# Redesigning a nanobody against UPF0246 protein GQR93_07610

The starting design was a 125-residue nanobody that used all three of its binding loops to reach UPF0246 protein GQR93_07610, from Bacillota. All structures and binding effects described here were computed, and none was measured.

Target sequence: MKLIISPAKKMVTNLNDFEVKDLPIYLRASQKLLKAMQELTYADAQALWHTSDKLTKTNYDQLQKMELTSRLTPAVLSFTGIQYQYMAPDILTAPALNYIQENLRILSGLYGILKPFDGVVPYRLEMQAHIPLVGMKNLYSFWGDRLYQSLNINKEPIINLASREYSKAIIPFLKPNDIFIDVVFGHLVNGQLKTRATLAKMARGEMVRFIAENQLTMVEDIKRFDSPNYVFDLKRSTAKKLVFIEKTNRSNK

Starting nanobody: DVQLVESGGGSVQAGGSLRLSCAASGKTDLIGSMGWFRQAPGKEREGVAAGAFFSGRTYYADSVKGRFTVSLDNAENTVYLQMNSLKPEDTALYYCAASDRDGPFKLSPSEFDYWGQGTQVTVSS

In silico complex, binder last:
Amino acid sequence: MKLIISPAKKMVTNLNDFEVKDLPIYLRASQKLLKAMQELTYADAQALWHTSDKLTKTNYDQLQKMELTSRLTPAVLSFTGIQYQYMAPDILTAPALNYIQENLRILSGLYGILKPFDGVVPYRLEMQAHIPLVGMKNLYSFWGDRLYQSLNINKEPIINLASREYSKAIIPFLKPNDIFIDVVFGHLVNGQLKTRATLAKMARGEMVRFIAENQLTMVEDIKRFDSPNYVFDLKRSTAKKLVFIEKTNRSNK
Amino acid sequence: DVQLVESGGGSVQAGGSLRLSCAASGKTDLIGSMGWFRQAPGKEREGVAAGAFFSGRTYYADSVKGRFTVSLDNAENTVYLQMNSLKPEDTALYYCAASDRDGPFKLSPSEFDYWGQGTQVTVSS
Repeated sequence: MKLIISPAKKMVTNLNDFEVKDLPIYLRASQKLLKAMQELTYADAQALWHTSDKLTKTNYDQLQKMELTSRLTPAVLSFTGIQYQYMAPDILTAPALNYIQENLRILSGLYGILKPFDGVVPYRLEMQAHIPLVGMKNLYSFWGDRLYQSLNINKEPIINLASREYSKAIIPFLKPNDIFIDVVFGHLVNGQLKTRATLAKMARGEMVRFIAENQLTMVEDIKRFDSPNYVFDLKRSTAKKLVFIEKTNRSNK
Repeated sequence: DVQLVESGGGSVQAGGSLRLSCAASGKTDLIGSMGWFRQAPGKEREGVAAGAFFSGRTYYADSVKGRFTVSLDNAENTVYLQMNSLKPEDTALYYCAASDRDGPFKLSPSEFDYWGQGTQVTVSS
């Protein structure tokens, strides 16, 4: 059983606490993207990032100095968004760390796909960015079916905990017999399922930890996920979609 | 849309040397690594060596370590195999292979996406 998750925009370098175990599998492709980004004008780079002049200046200077092979941090410890805070990879047990290394994949605009302990450097490149790099209109065209192929979906279920921006790199290549299961955290507004983005990111992180700490191998067991904010909703779920609904009368957990 | 063309095969006496080369053409933008496999008559295809263009990592079968050296030309999308101290057991059809991945490799055929037609290496005693 494989899990896919999104990256985060914010990243840190940490050289001290955890070993890098491998390199990203598409590093030559990542190097071509990096070189193309380094050749952007300041104006084009600012348009790419949609950032203020102050932040663009900092990002542009850092971009010119980036090297993919030095000062590496394990990917799962480099991303710092709320999803990663609630996954809390730095406090997982040794069995859970081994579980995520084997079963968790992080989707990335720059690297394509990452194992948790692949060595990365901080970068700013969203999958939905429109960059005419190496003759391609966007990153979805650049990556093609490579991310789908690397997941080996035909041999095991894929649990989608990624945002739509990132899962769109996989979904167009799914075959009819593939087992690809969406996990949705939402609430009802006038009978319509809606998402609270921050709570959903927290729950995705907690779900990764729950699956890893319990060494889950069966999709059915994911339904037992227990969260202060969410409960499994059988009525709205299907074989390909697991729905968790916000609790209406919250209790302390 | 990747084509691999091997060259440098031939006949040589035991203890001799040969250098194989393989150039990739077509959609080479995302080829991460290239390598060599071989198949002797009556045997299964086996991995010999591979190298990654960006990381520079190399991988060798135990039977060829110390005798064979794989090297890469990033600008030309080309892999070389320098074969020294050749033995009659090295006689085989040598295939070039390429992968979109940078590694790591166990040198299994299933790890490689593109294949050449092969070049014959014959080592006489």

Residues are numbered sequentially along each chain, without an antibody numbering scheme.

The binder sat where a target loop, Asp22 to Tyr26, runs into a helix carrying Leu27, Arg28 and Lys32. CDR1 lay against that helix and the target's nearby Phe142 and Arg146, CDR2 spanned the loop and helix, and CDR3 followed the loop. The binder's framework residues Asn74 and Asn77 hydrogen-bonded to target Arg28.

## Round 1: G32V

G32V greatly weakened predicted binding. The binder's Gly32, in CDR1, had only grazed target Arg28, and with valine there the binder had no reliable placement. Glycine takes little room and allows unusual backbone angles, so a branched side chain may have crowded or distorted the loop.

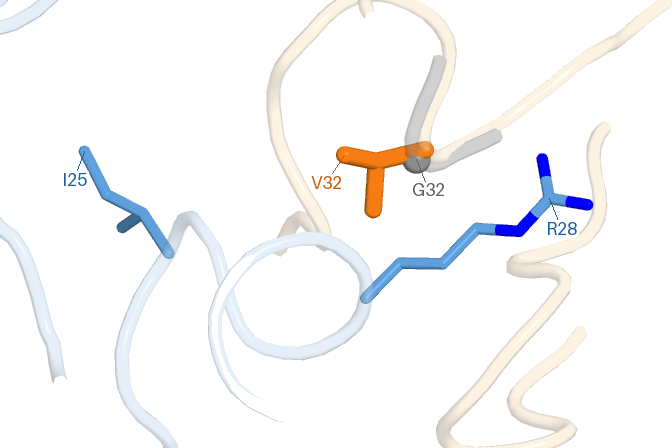
G32V laid onto the earlier pose near target Ile25 and Arg28, with the old side chain gray, the new one orange and target residues blue. Only one of the repeated predictions is pictured each time, with dashes for its possible hydrogen bonds; the text counts only contacts that most of the models share.

## Round 2: G103K

On this prediction, G103K would make binding weaker. Gly103, in the binder's CDR3, had brushed target Ile25. Lysine made no lasting contact, and the binder sat differently. The added charge may have unsettled the loop, though the contacts do not establish a cause.

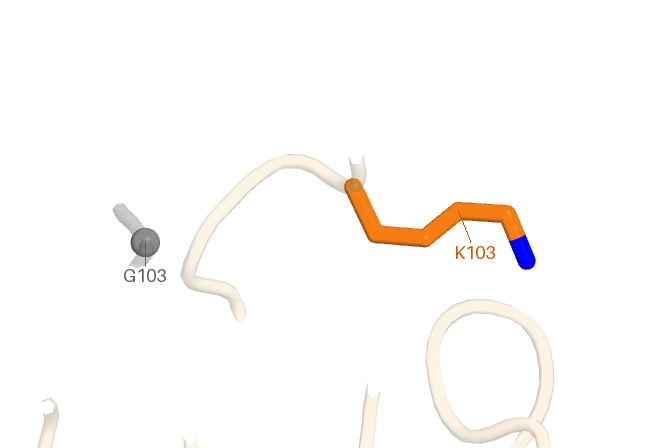
G103K, with the old binder laid onto the new pose and no target residue close enough to draw.

## Round 3: L30D+P104T

L30D+P104T was expected to lower affinity sharply. The binder's Leu30 had rested against target Ala29, Phe142 and Arg146, and its Pro104 against target Asp22. The variant found no convincing position. Putting a charge on a largely greasy patch is usually costly, but losing proline's stiffness could also have mattered.

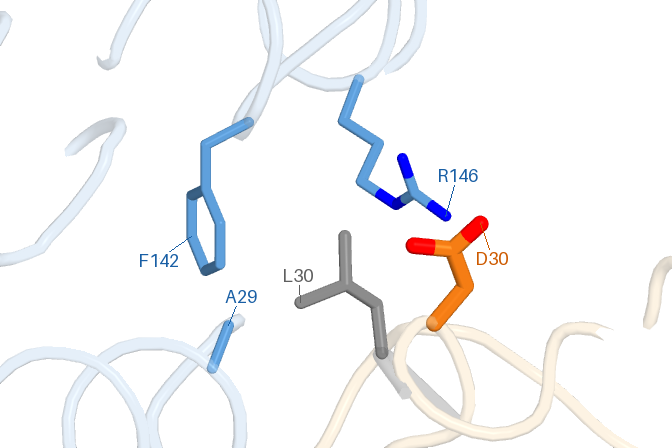
L30D laid onto the earlier pose beside target Ala29, Phe142 and Arg146.

## Round 4: T28F+F53Y

T28F+F53Y weakened modelled binding severely. Both binder residues had bordered target Arg28, Thr28 lightly from CDR1 and Phe53 more closely from CDR2. Afterwards, no dependable complex emerged. Either the new ring or the added hydroxyl might have been hard to fit around that arginine.

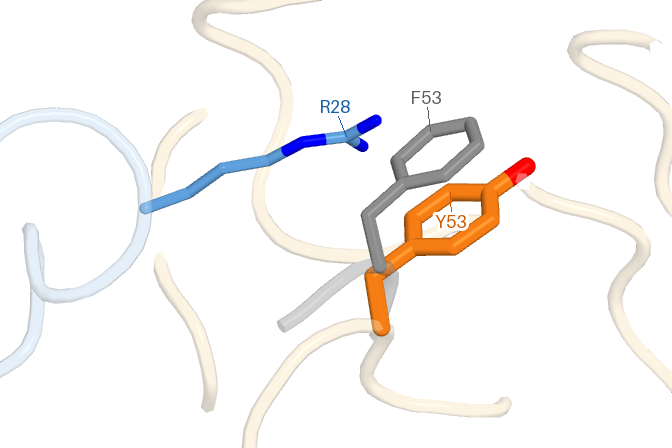
F53Y beside target Arg28.

## Round 5: F54R+R57G

By this prediction, F54R+R57G would make binding much weaker. In the binder's CDR2, Phe54 had covered target Leu27, Arg28, Gln31, Leu68 and Thr69, while Arg57 formed a salt bridge with target Asp22 and lay against Leu23. The variant's placement was uncertain. It had lost the charge pairing and gained a positive group near target Arg28, either of which could have hurt.

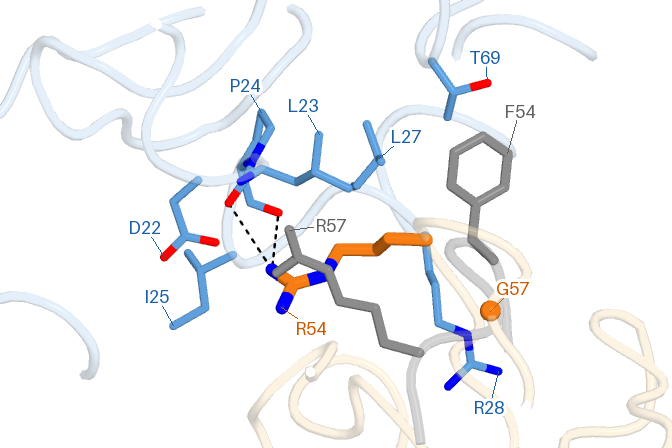
F54R+R57G among target residues including Asp22, Leu23, Leu27 and Arg28.

## Round 6: L30F+R101L

L30F+R101L was expected to cut affinity substantially. The binder's Leu30 had fitted beside target Phe142, and its Arg101 had leaned on target Tyr26. The variant did not settle on the target. Phenylalanine may have been too bulky, or leucine a poor substitute for a long, charged side chain beside an aromatic ring.

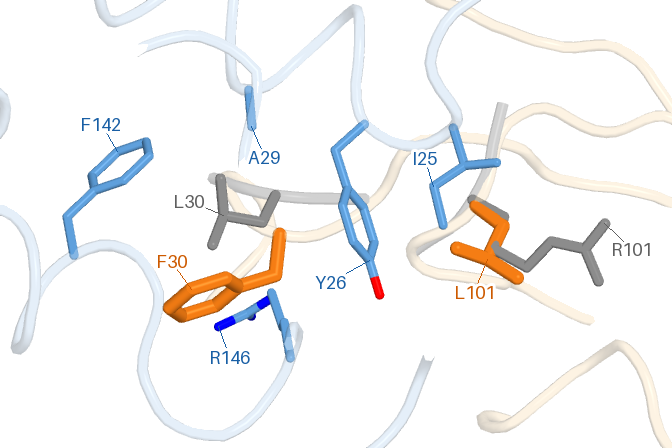
L30F+R101L laid onto the earlier pose near target Tyr26, Ala29, Phe142 and Arg146.

## Round 7: F53Y+F54Y

F53Y+F54Y greatly reduced predicted binding. Both binder rings had touched target Arg28, with Phe54 also reaching Leu27 and Leu68. Two added hydroxyls left no trustworthy arrangement. A buried hydroxyl needs space and a hydrogen-bond partner, which one or both sites may have lacked.

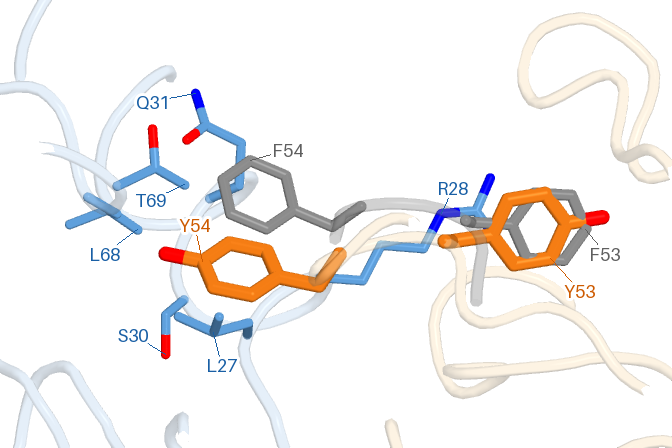
F53Y+F54Y laid onto the earlier pose near target Leu27, Arg28, Gln31 and Leu68.

## Round 8: D29F+F53Q

As modelled, D29F+F53Q would make binding far weaker. The binder's Asp29 had held target Lys32 through a salt bridge and a backbone hydrogen bond, and its Phe53 had lain against target Arg28. No clear docking position remained. The replacements removed both a charge partner for the lysine and a flat surface for the arginine, so their effects could not be separated.

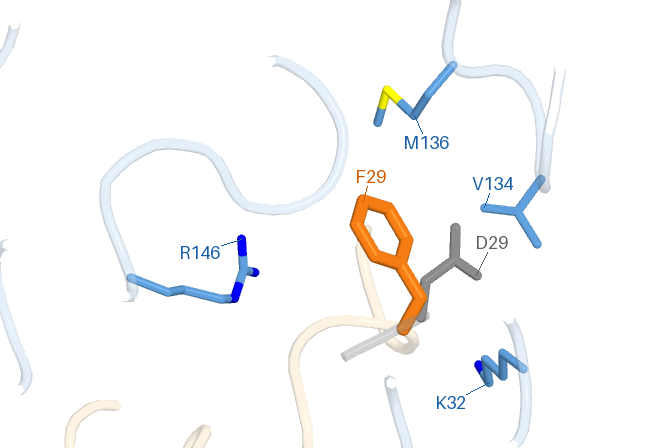
D29F laid onto the earlier pose near target Lys32, Met136 and Arg146.

## Round 9: F54V+R101K

F54V+R101K was expected to raise affinity, and it became the working design. The binder's Val54 kept contact with target Leu27 and Arg28 while covering less surface than phenylalanine had. Its Lys101 still leaned on target Tyr26.

Elsewhere, binder Leu30 lost touch with target Arg146, and binder Asn74 lost a hydrogen bond to target Arg28. These contacts do not explain the gain. Smaller side chains of similar chemistry may have seated more comfortably, but neither was tested alone.

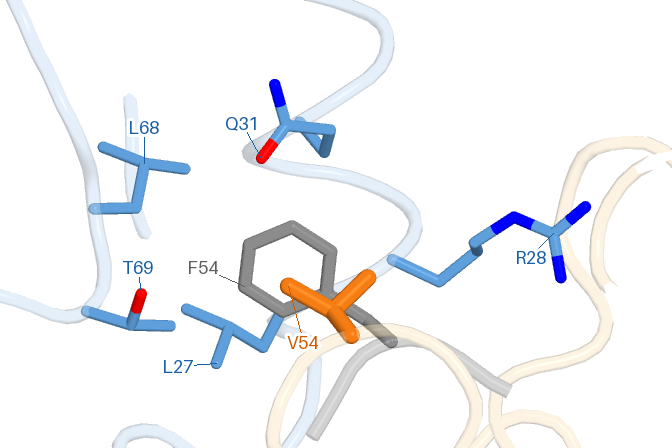
F54V beside target Leu27, Arg28, Gln31, Leu68 and Thr69.

## Round 10: I31L+D100E

I31L+D100E improved predicted binding and was carried forward. The binder's Leu31 preserved the backbone hydrogen bond to target Arg28, and its Glu100 preserved the salt bridge with target Arg146. Binder Asp29 no longer pressed against target Lys32, though their charges stayed paired. Glutamate's longer reach or leucine's different branching may have eased the fit.

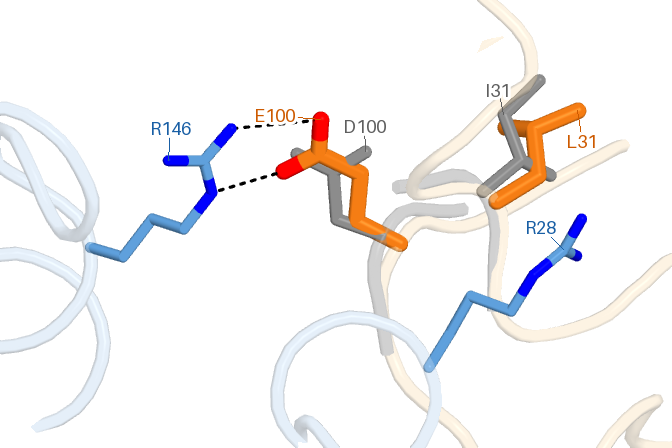
I31L+D100E with target Arg28 and Arg146.

## Round 11: V54Q+S55I

On this prediction, V54Q+S55I would make binding much weaker. The binder's Val54 had sat against target Leu27 and Arg28, while its Ser55 skimmed target Leu23, Leu27 and Thr69. The variant had no credible placement. Glutamine brought a polar group to a greasy contact, and isoleucine may have overfilled the neighboring space.

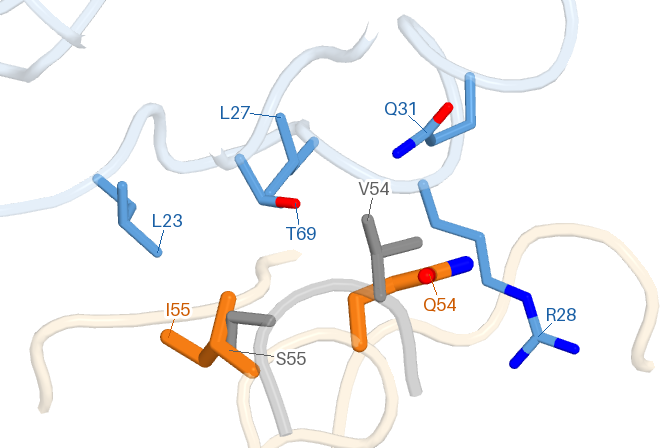
V54Q+S55I near target Leu23, Leu27, Arg28 and Thr69.

## Round 12: F53Y+K101N

F53Y+K101N was expected to lower affinity steeply. In the working design, binder Phe53 only just reached target Arg28, and binder Lys101 lightly touched target Ile25 and Tyr26. Losing a well-defined complex was more than such faint contacts could explain. Every variant containing Tyr53 had now fared badly, which cast suspicion on it, although it always came with another replacement.

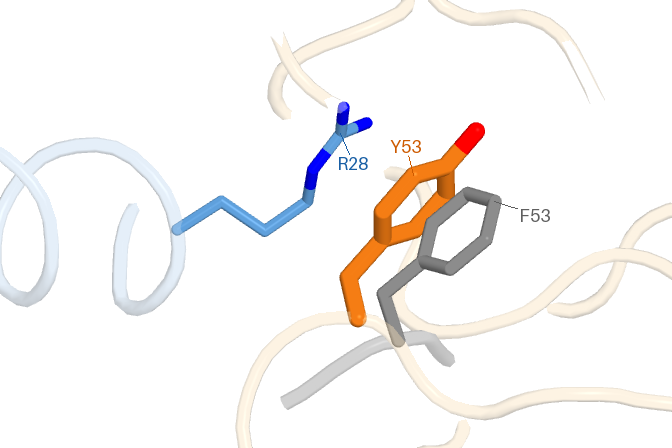
F53Y next to target Arg28.

## Round 13: D29S

D29S had essentially no effect on predicted binding, and the working design kept Asp29. The binder's salt bridge with target Lys32 became a hydrogen bond from serine. A small polar partner therefore seemed sufficient for this lysine, even without a negative charge.

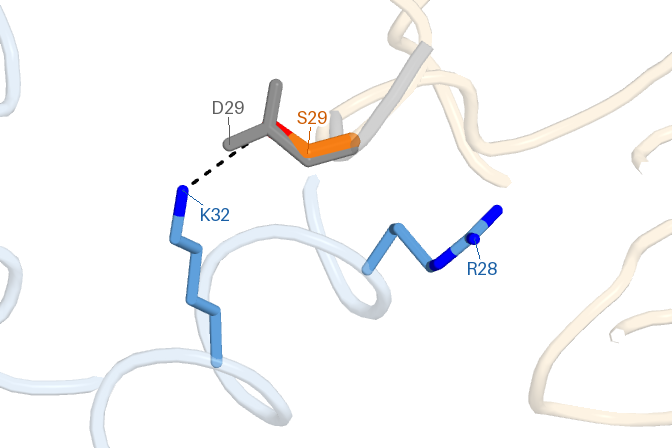
D29S near target Arg28 and Lys32.

## Round 14: D102E+P104N

By this prediction, D102E+P104N would make binding stronger, and both replacements were kept. The binder's Glu102 retained the main-chain hydrogen bond with target Ile25 and the contact with Leu27, but lost the hydrogen bonds Asp102 had been making to the backbone of target Leu27 and Arg28. Binder Asn104 gave up proline's contact with target Asp22. The gain had no obvious source in these contacts, though a more flexible CDR3 may have helped.

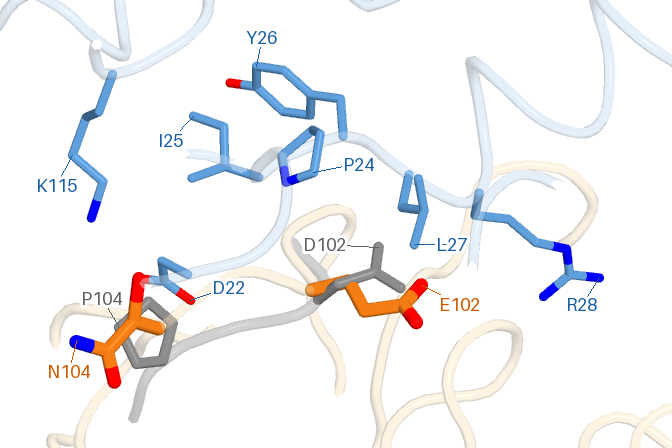
D102E+P104N along target residues including Asp22, Ile25, Leu27 and Arg28.

## Round 15: G103L

G103L in the binder was expected to raise affinity and joined the working design. Neither glycine nor leucine kept a consistent hold on the target here, and binder Glu102 lost its contact with target Leu27. The benefit was probably indirect, perhaps through the shape of CDR3. Lysine had fared worse at this position, but in a different loop sequence, so simply replacing glycine may not be enough.

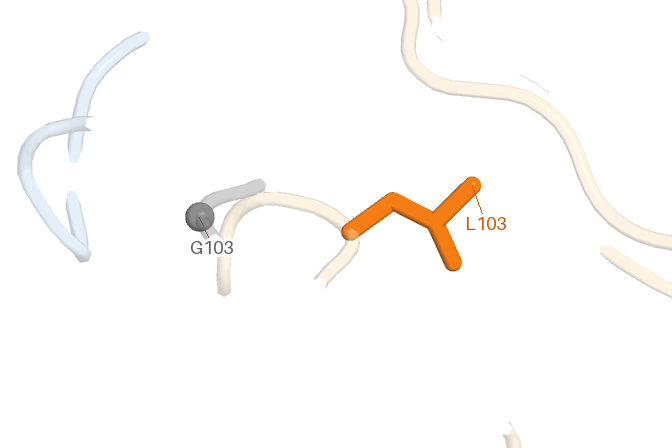
G103L, with the old binder laid onto the new pose and no target residue near enough to show.

## Round 16: R57K+E102D

R57K+E102D weakened predicted binding and was dropped. The binder's Lys57 kept the salt bridge with target Asp22 but lost arginine's contact with Leu23. Its Asp102 kept the main-chain bond with target Ile25 but lost glutamate's packing against Leu23 and Ile25. With both charges preserved, the lost nonpolar contact was a plausible cause.

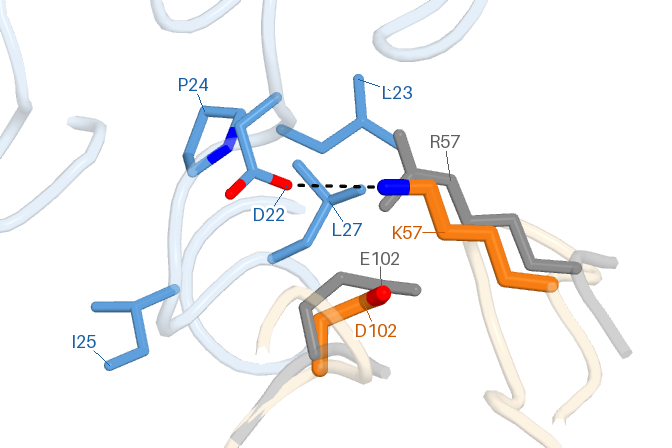
R57K+E102D beside target Asp22, Leu23, Ile25 and Leu27.

## The final design

The best design came from round 15 and carried I31L+F54V+D100E+R101K+D102E+G103L+P104N. It was predicted to bind far better than the start, with a confidently modelled interface.

Final nanobody: DVQLVESGGGSVQAGGSLRLSCAASGKTDLLGSMGWFRQAPGKEREGVAAGAFVSGRTYYADSVKGRFTVSLDNAENTVYLQMNSLKPEDTALYYCAASEKELNFKLSPSEFDYWGQGTQVTVSS

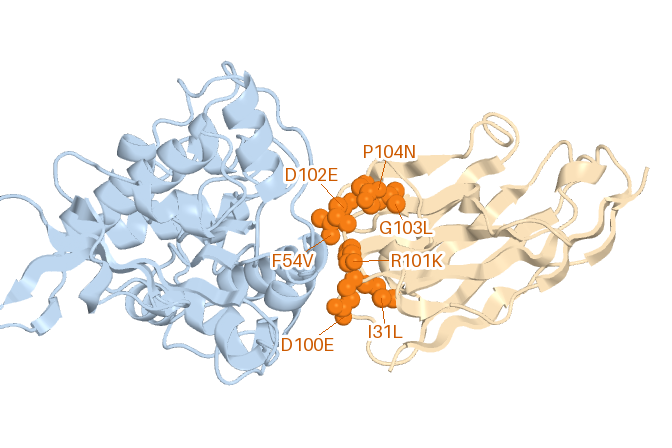
The final complex, with the target pale blue, the binder pale orange and side chains that differ from the start shown as orange spheres.

## What this target wants

The predictions favor a binder that surrounds target Arg28, using the backbone of Leu31, the ring of Phe53, a compact hydrophobic Val54 and the framework's Asn77. Binder Leu30 supplies a medium-sized greasy side chain for target Ala29, Lys32 and Phe142.

Around this core, they favor complementary charges, with binder Arg57 facing target Asp22 and binder Glu100 facing target Arg146. Binder position 29 can meet target Lys32 with aspartate or serine. Long side chains at binder positions 57, 101 and 102 cover the target loop at Leu23 and Ile25, where the backbone of 102 also forms a hydrogen bond. Leucine is favored at binder position 103, without direct contact.

In the binder, the predictions argue against valine at 32 and, in the starting loop, lysine at 103. Evidence from paired replacements also suggests avoiding aspartate or phenylalanine at 30, tyrosine or glutamine at 53, polar or charged side chains at 54, and loss of the positive charge at 57 or 101.